Substitutions in a nanobody designed against a cullin

The target is a Mycobacteriaceae protein annotated as a cullin, possibly a single domain of it: MDLVDPGAESPRETWLRLLLIRAGFPRPQTQIPVYDEYGQLVAVIDMGWAGIKVGVDYEGDHHRTDRRTFNKDIKRAEALTELGWTDVRVTVEDTEGGIIWRVSAAWQRRT

The starting binder is this nanobody, numbered sequentially along its chain: DVQLVESGGGLVQPGGSLRLSCAASESIFRNNIMAWYRQGPGEQRELVAVILVDGTTHYADSVKGRFTISRDNAKNMVYLLMSNLRPEDTAVYYCNRITGNPWGQGTQVTVSS

Predicted starting complex, target first:
Amino acid sequence: MDLVDPGAESPRETWLRLLLIRAGFPRPQTQIPVYDEYGQLVAVIDMGWAGIKVGVDYEGDHHRTDRRTFNKDIKRAEALTELGWTDVRVTVEDTEGGIIWRVSAAWQRRT
Amino acid sequence: DVQLVESGGGLVQPGGSLRLSCAASESIFRNNIMAWYRQGPGEQRELVAVILVDGTTHYADSVKGRFTISRDNAKNMVYLLMSNLRPEDTAVYYCNRITGNPWGQGTQVTVSS
């Protein structure tokens, strides 16, 4: 079984990144580390624009079936919000149009 | 250097229609997502509609079915056709690429009975 490296871009993350580029957003950075004021790593964001603190994460179903991962996700979201990030979380239920709209709205709030 | 010019606003009664136009410099328009925004009195600027280079459109829920964004890539123009206008649509309307800056003066739309 081929284990997915947490630092490697999954096929769904590749699809999402290309969707954003094709839509006309600036090329996002990938695997963005976010540190708190004490230097502790609180998150690695799949892709986004660190300069304006807008992130886009693809949520896999794996995160919802693992209780420890679920609790970590809650704490992660709280930490990102406290650090001023807007993190757009994308799931299999999201349409391309919905994703584009939500990322556009996140950009608007930062300009 | 004028990079964005919005026009077509005005005073209209509820239920009325207006067509807004936006002339953009090539550097703002070319290969960019273009959008219409609006800002009401004392409010933050909000996203109303976006249009991709390929013509695909997306709208705020509050304007779906009433507003239509379009673009003319040959002329660097963006349009917003507003129908069935309501008092809450009263705002200054701005056009820009999705990443913003610079901003034009906007065009005032006032919907009043």
């Amino acid at each position: 079984m081929d284990l997915v490296d947490p630092g490697a871009e999954s096929p769904r993350e590749t699809w999402l990144r290309l969707l954003l580029i094709r839509a006309g957003f600036p090329r996002p950075q990938t695997q963005i580390p976010v540190y708190d004021e004490y230097g502790q790593l609180v998150a690695v964001i799949d892709m986004g624009w660190a300069g304006i603190k807008v992130g886009v994460d693809y949520e896999g179903d794996h995160h919802r079936t693992d209780r420890r991962t679920f609790n970590k996700d809650i704490k992660r979201a709280e930490a990102l919000t406290e650090l001023g990030w807007t993190d757009v979380r994308v799931t299999v239920e999201d349409t391309e149009g919905g994703i584009i709209w939500r990322v556009s709205a996140a950009w608007q709030r930062r300009t | 250097d004028v990079q964005l010019v919005e026009s077509g606003g005005g005073l209209v009664q509820p239920g009325g229609s207006l067509r807004l136009s936006c002339a953009a410099s090539e550097s703002i328009f070319r290969n960019n997502i273009m959008a219409w925004y609006r800002q009401g009195p004392g409010e933050q600027r909000e996203l109303v509609a976006v249009i991709l280079v390929d013509g695909t459109t997306h709208y705020a829920d509050s304007v779906k079915g009433r507003f239509t964004i379009s673009r003319d890539n040959a002329k660097n123009m963006v349009y917003l056709l507003m129908s069935n206008l309501r008092p809450e649509d009263t705002a200054v309307y701005y056009c820009n690429r999705i990443t913003g800056n610079p901003w034009g003066q906007g065009t005032q739309v006032t919907v009043s009975s």

Every structure and outcome here comes from computation, with predictions standing in for measured binding.

What does tyrosine in place of His58, in the binder's CDR2 loop, do? Predicted binding is stronger, and this variant becomes the parent, the design on which further substitutions are made and judged. Both rings rest against the target's Gly97, Ile100 and Trp101. Since the partners are the same, the larger tyrosine ring probably just covers this nonpolar stretch of helix better.

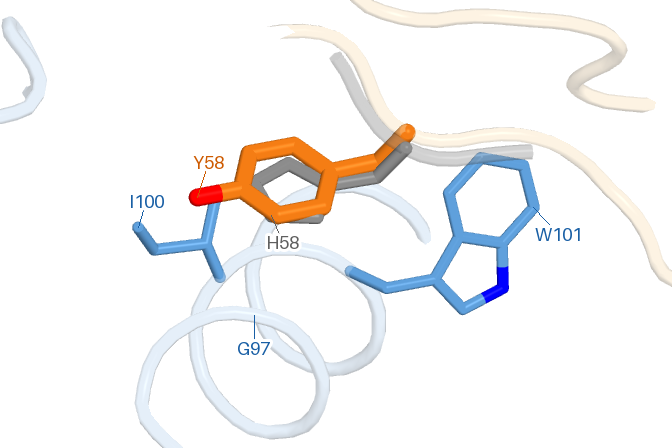
Tyrosine (new, orange) in place of the binder's His58 (old, gray), with target Gly97, Ile100 and Trp101 (blue). In every panel, a dashed line is a polar contact in that particular model; the description keeps to bonds found in a majority of the models.

What about aspartates in place of both Tyr58 and Tyr59? The variant is predicted to bind far worse, and it has no reliable pose. In the parent, Tyr58 covers target Gly97, Ile100 and Trp101, while Tyr59 only grazes Trp101. Short, charged side chains plausibly suit this greasy surface poorly, though their separate effects are unknown.

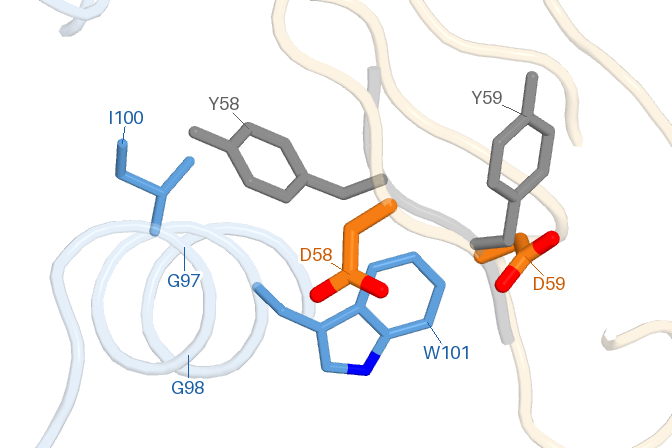
Aspartates in place of Tyr58 and Tyr59, with target Gly97, Gly98, Ile100 and Trp101.

How does the binder fare with tryptophan in place of Leu52 and lysine in place of Gly100? By the model, it is far less likely to bind, and its placement is uncertain. Leu52 in CDR2 normally lies against target Ala23 and Ile100, and Gly100 in CDR3 brushes target Thr111. Tryptophan may be too bulky, but the lysine could also be responsible.

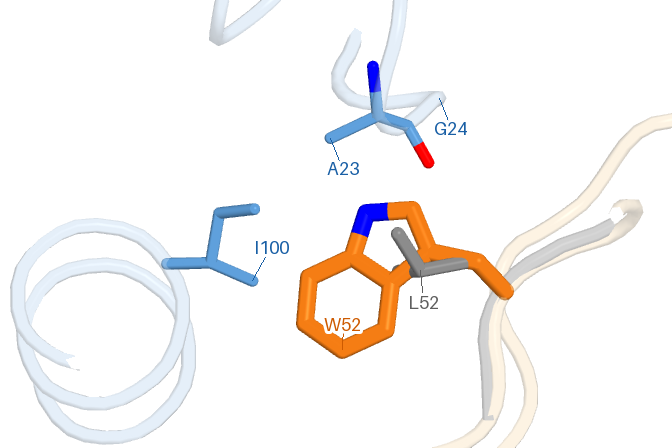
Tryptophan in place of Leu52, overlaid on the parent's pose, with target Ala23, Gly24 and Ile100.

What follows from histidine in place of Tyr58 together with serine in place of Thr99? Predicted binding is much weaker. Histidine keeps target Gly97 and Trp101 but loses Ile100, while serine, in CDR3, keeps target Trp107 but loses Pro26. The first substitution undoes the earlier gain, and removing threonine's methyl group may add to the cost.

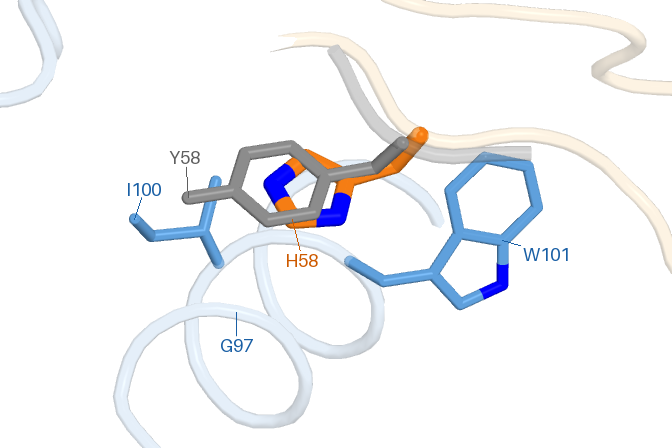
Histidine in place of Tyr58, with target Gly97, Ile100 and Trp101.

Does glycine in place of Asn31, in CDR1, make a difference? Predicted binding is about the same, so the parent stays. Asparagine has no lasting contact to give up, and glycine merely skims target Gly24.

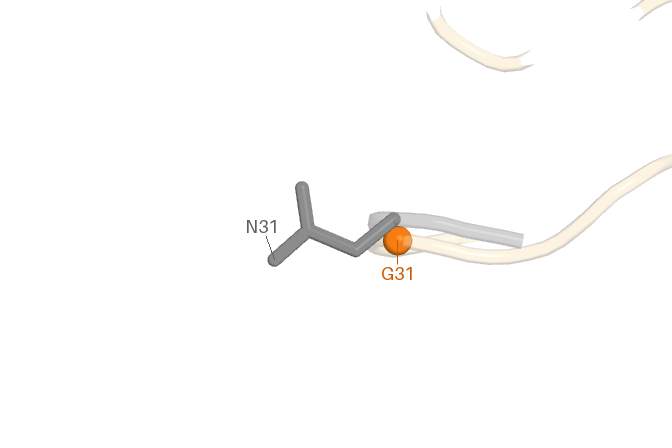
Glycine in place of Asn31, with no target residue near enough to draw.

What happens with alanine in place of Thr57 and valine in place of Ile98? The pair is predicted to strengthen binding, and both are carried forward. Position 57 in CDR2 has no steady contact either way. In CDR3, isoleucine meets target Phe25 and Ser104, whereas the smaller valine keeps only Phe25, and the binder's Tyr58 also loses target Trp101. These losses do not explain the gain, and neither substitution can be credited alone.

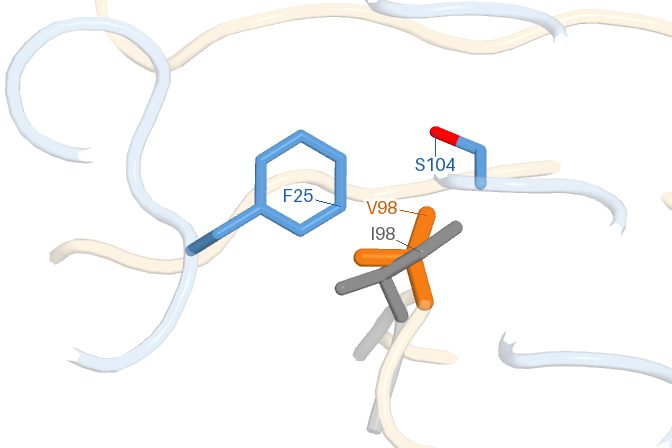
Valine in place of Ile98, with target Phe25 and Ser104.

And serine in place of Val50, in CDR2? This variant is predicted to bind far worse. Valine presses against target Trp101, which serine scarcely reaches. The binder's Tyr58 regains Trp101 and its Val98 picks up target Ser104, but that does not compensate. Because this substitution comes alone, it is good evidence that the target's large indole ring favors a nonpolar partner at position 50.

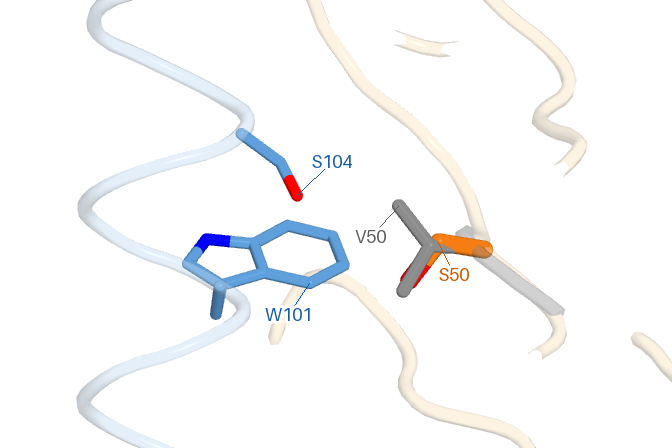
Serine in place of Val50, with target Trp101 and Ser104.

What is the effect of leucine in place of Tyr59 with alanine in place of Val98? Predicted binding is weaker. Position 59 still just grazes target Trp101. Alanine trades valine's firm contact with target Phe25 for glancing ones with Phe25, Ser104, Trp107 and Gln108, suggesting that a lone methyl group is too small for this space.

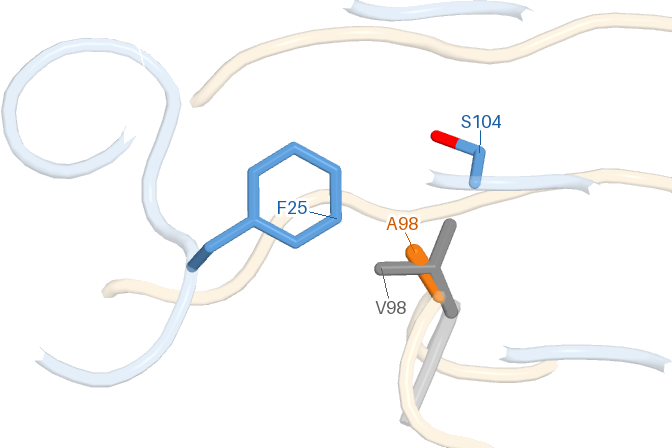
Alanine in place of Val98, with target Phe25 and Ser104.

How about phenylalanine in place of Tyr59 and aspartate in place of Thr99? The model makes this variant less likely to bind. Phenylalanine stays at the fringe of target Trp101, aspartate keeps target Pro26 and Trp107, and the binder's Val98 even adds target Ser104 and Trp107. The contacts alone give no reason for the loss, although holding a charge against nonpolar rings may be costly.

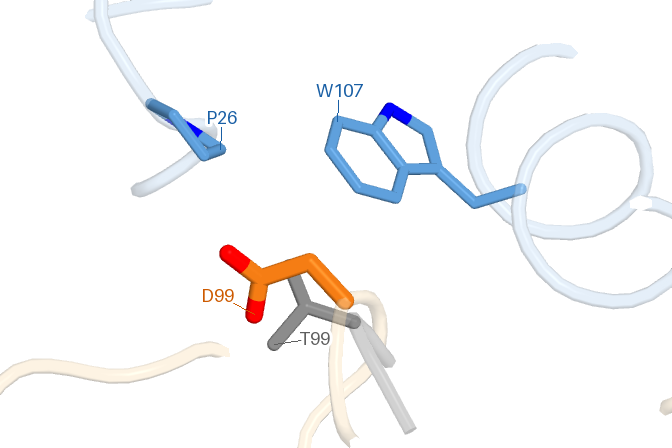
Aspartate in place of Thr99, with target Pro26 and Trp107.

What comes of tryptophan in place of Ile33 and leucine in place of Gly100? Predicted binding is much weaker, and no dependable pose emerges. The parent's Ile33, in CDR1, fits against target Ala23, Gly24 and Phe25, where a helix gives way to a loop. There may be no room there for tryptophan, though leucine also adds bulk where glycine brushes target Thr111.

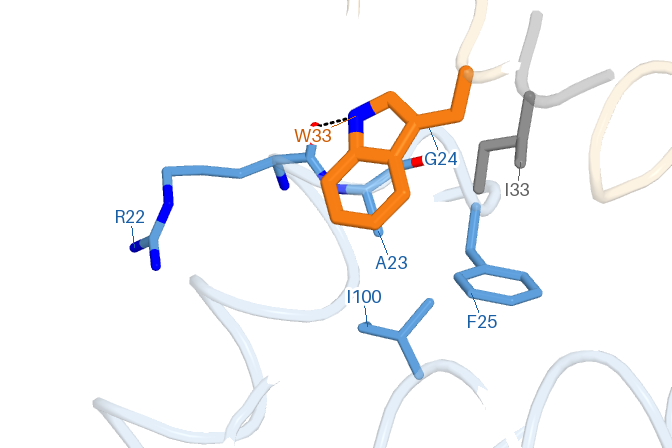
Tryptophan in place of Ile33, with target Arg22, Ala23, Gly24, Phe25 and Ile100.

What does aspartate in place of Thr56 do? Predicted binding is essentially unchanged, and the parent is kept. Neither residue at this CDR2 position holds a contact with the target, which probably explains why the charge is tolerated.

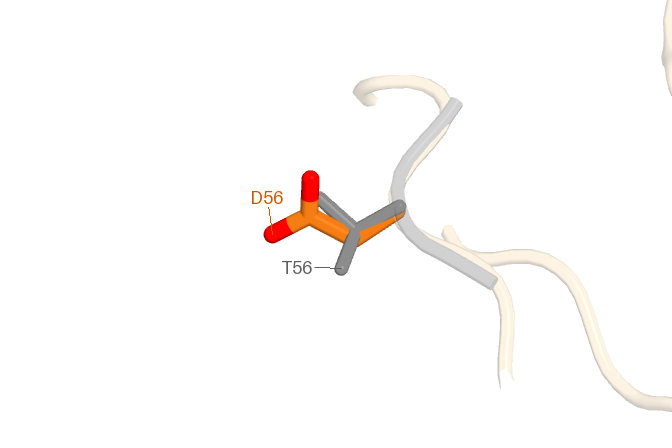
Aspartate in place of Thr56, with no target residue near enough to draw.

How does the binder respond to leucine in place of Tyr58 and methionine in place of Tyr59? It is predicted to bind about as well as the parent, which stays. Leucine retains target Gly97 and Ile100 and adds Trp101, which methionine touches only lightly, as Tyr59 does. Position 58 thus seems to need enough nonpolar surface rather than an aromatic ring as such.

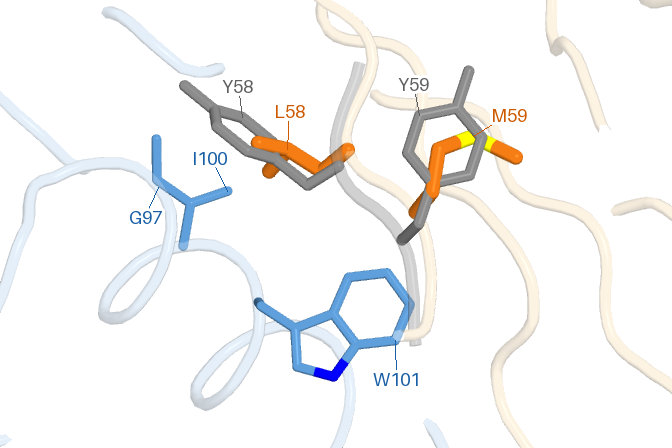
Leucine in place of Tyr58 and methionine in place of Tyr59, with target Gly97, Ile100 and Trp101.

What about serine in place of Arg30, in CDR1? Predicted binding holds level, and the substitution is not kept. Neither side chain steadily engages the target. Elsewhere, the binder's Val98 gains target Ser104 and its Leu52 loses target Ala23, with no evident net effect.

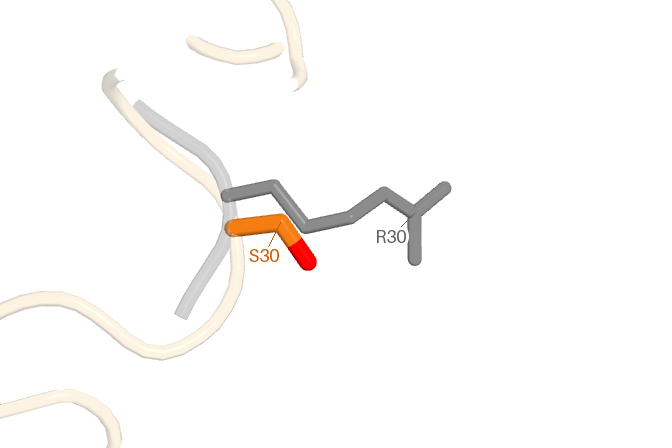
Serine in place of Arg30, with no target residue near enough to draw.

Does proline in place of Thr99 make a difference? It is predicted to weaken binding. Proline keeps target Pro26 and Trp107, but the binder's neighboring Val98 shifts from target Phe25 to Ser104. Proline restricts the backbone, so it may reshape CDR3 unfavorably even while its own contacts survive.

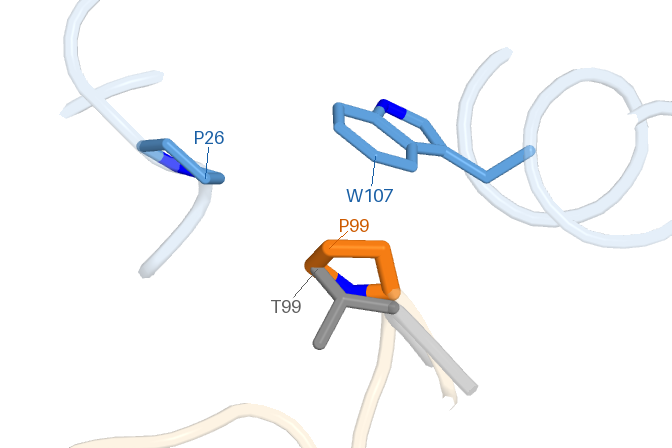
Proline in place of Thr99, with target Pro26 and Trp107.

What happens with valine in place of Tyr58 and phenylalanine in place of Val98? The variant is far less likely to bind, by the model. Val58 keeps target Gly97 but exchanges Ile100 for Trp101. Phe98 reaches beyond target Phe25 to Pro26 and Trp107, while the binder's Thr99 loses Pro26. Valine may be too short, the new ring may crowd its neighbor, or both.

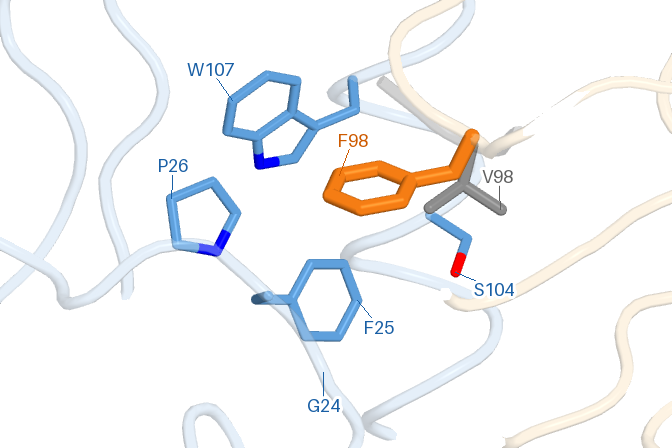
Phenylalanine in place of Val98, with target Gly24, Phe25, Pro26, Ser104 and Trp107.

And alanine in place of Val53 with serine in place of Gly100? Predicted binding is stronger, making this the new parent. Position 53 in CDR2 has no steady contact before or after. Serine grazes target Trp107 as well as Thr111, and the binder's Val98 moves from target Phe25 to Ser104 and Trp107. CDR3 may settle better against the helix, but neither substitution is tested alone.

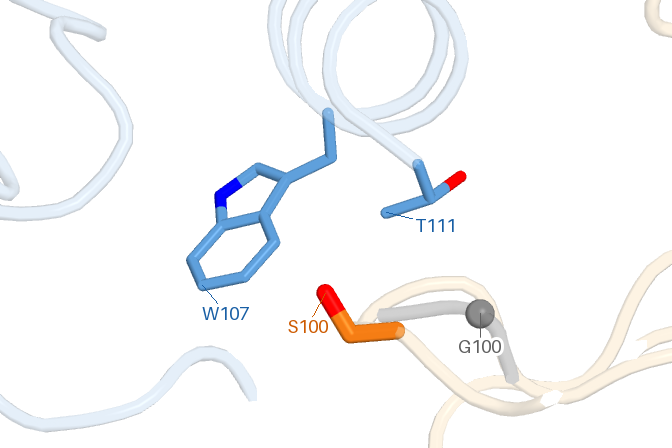
Serine in place of Gly100, with target Trp107 and Thr111.

What follows from tyrosine in place of Leu52 and valine in place of Thr99? The pair is predicted to weaken binding greatly, leaving no trustworthy pose. In the parent, Leu52 meets target Ala23 and Ile100, and Thr99 meets target Pro26 and Trp107. Valine resembles threonine in shape, so suspicion falls on the bulky tyrosine, although threonine's hydroxyl could matter too.

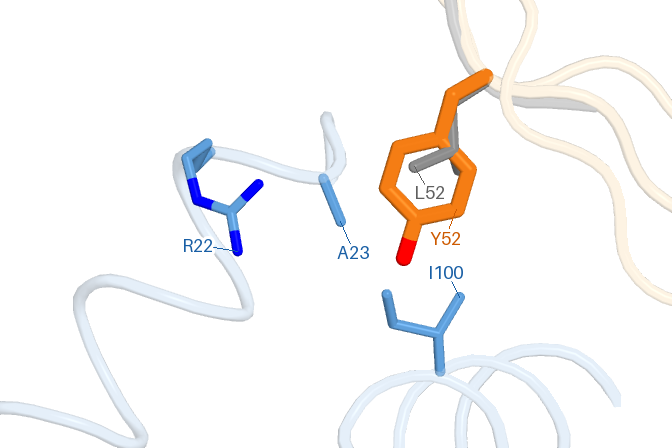
Tyrosine in place of Leu52, overlaid on the parent's pose, with target Arg22, Ala23 and Ile100.

How about serine in place of Ile33 and asparagine in place of Tyr59? Predicted binding is far weaker. Serine still touches target Ala23 and forms hydrogen bonds to the backbone of Arg22 and Ala23, but gives up Gly24 and Phe25. Asparagine, like tyrosine, only brushes target Trp101. Elsewhere, the binder's Tyr58 meets and hydrogen-bonds to target Glu96, Val50 takes over target Ile100 from Leu52, and Leu47 loses target Ser104 and Ala105. The binder appears to shift, with new hydrogen bonds failing to repay the lost packing.

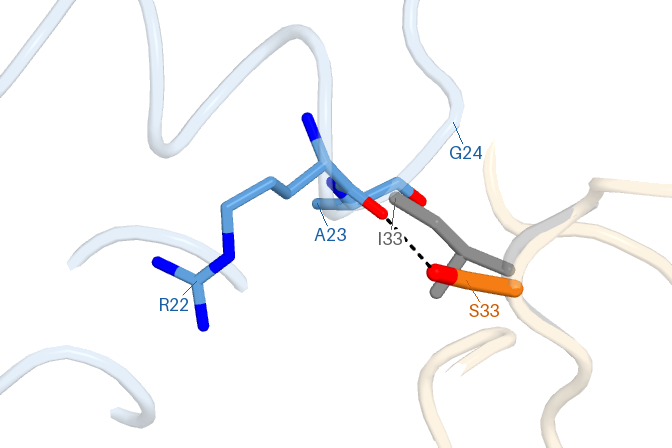
Serine in place of Ile33, with the parent overlaid on the variant's pose, beside target Arg22, Ala23 and Gly24.

What do tryptophans in place of both Leu52 and Tyr59 do? The variant is predicted to bind far worse and cannot be placed with confidence. The parent's Leu52 sits against target Ala23 and Ile100, while Tyr59 hardly reaches target Trp101. Every aromatic tried at position 52 accompanies the same failure, which suggests crowding, although each comes with a second substitution.

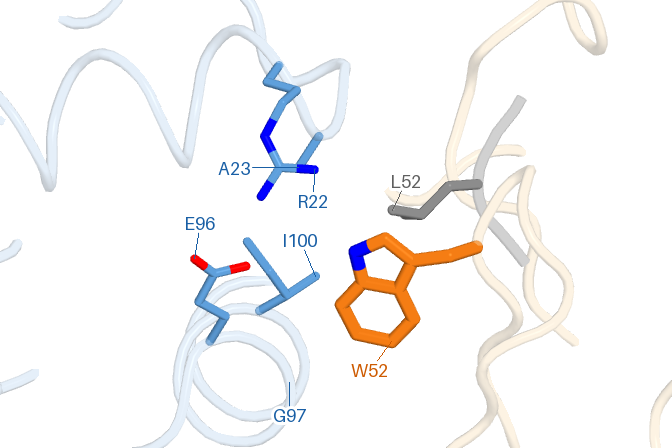
Tryptophan in place of Leu52, with target Arg22, Ala23, Glu96, Gly97 and Ile100.

The best design carries Ala53, Ala57, Tyr58, Val98 and Ser100, and is predicted to bind far better than the starting nanobody: DVQLVESGGGLVQPGGSLRLSCAASESIFRNNIMAWYRQGPGEQRELVAVILADGTAYYADSVKGRFTISRDNAKNMVYLLMSNLRPEDTAVYYCNRVTSNPWGQGTQVTVSS

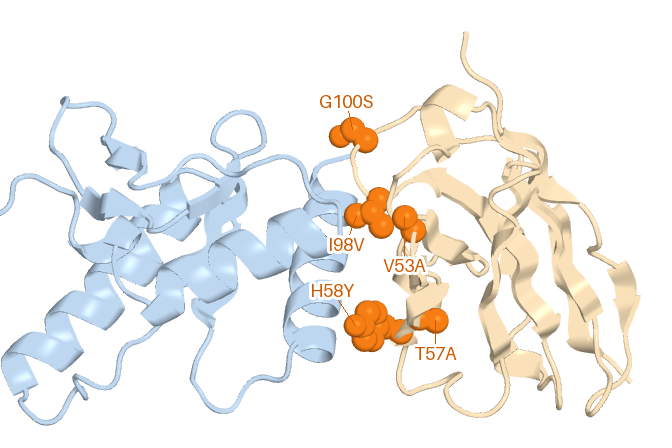
The final complex, with the target pale blue, the binder pale orange and the side chains that differ from the start as orange spheres.

The predictions favor a closely fitted, mostly nonpolar surface against this target. Around the target's Gly97, Ile100 and Trp101, they favor valine at binder position 50 and tyrosine at 58, where leucine also appears acceptable. Beside target Ala23, they favor the medium-sized aliphatic Ile33 and Leu52. In CDR3, they favor compact, branched side chains, with Val98 against target Ser104 and Trp107, and Thr99 against target Pro26 and Trp107. The binder's framework also contributes, though it is never varied: Leu47 and Ala60 lie against target Trp101, Tyr37 meets target Gln108, and Arg45 makes a backbone hydrogen bond with that glutamine.

The clearest things to avoid are serine at binder position 50 and proline at 99. Paired substitutions also argue, less directly, against aromatics at 52, tryptophan or serine at 33, aspartate or valine at 58, alanine or phenylalanine at 98, and serine or aspartate at 99. Positions 30, 31 and 56 tolerate the substitutions tried. Overall, the predictions favor side chains that fit the available space over those that simply add bulk, contacts or hydrogen bonds.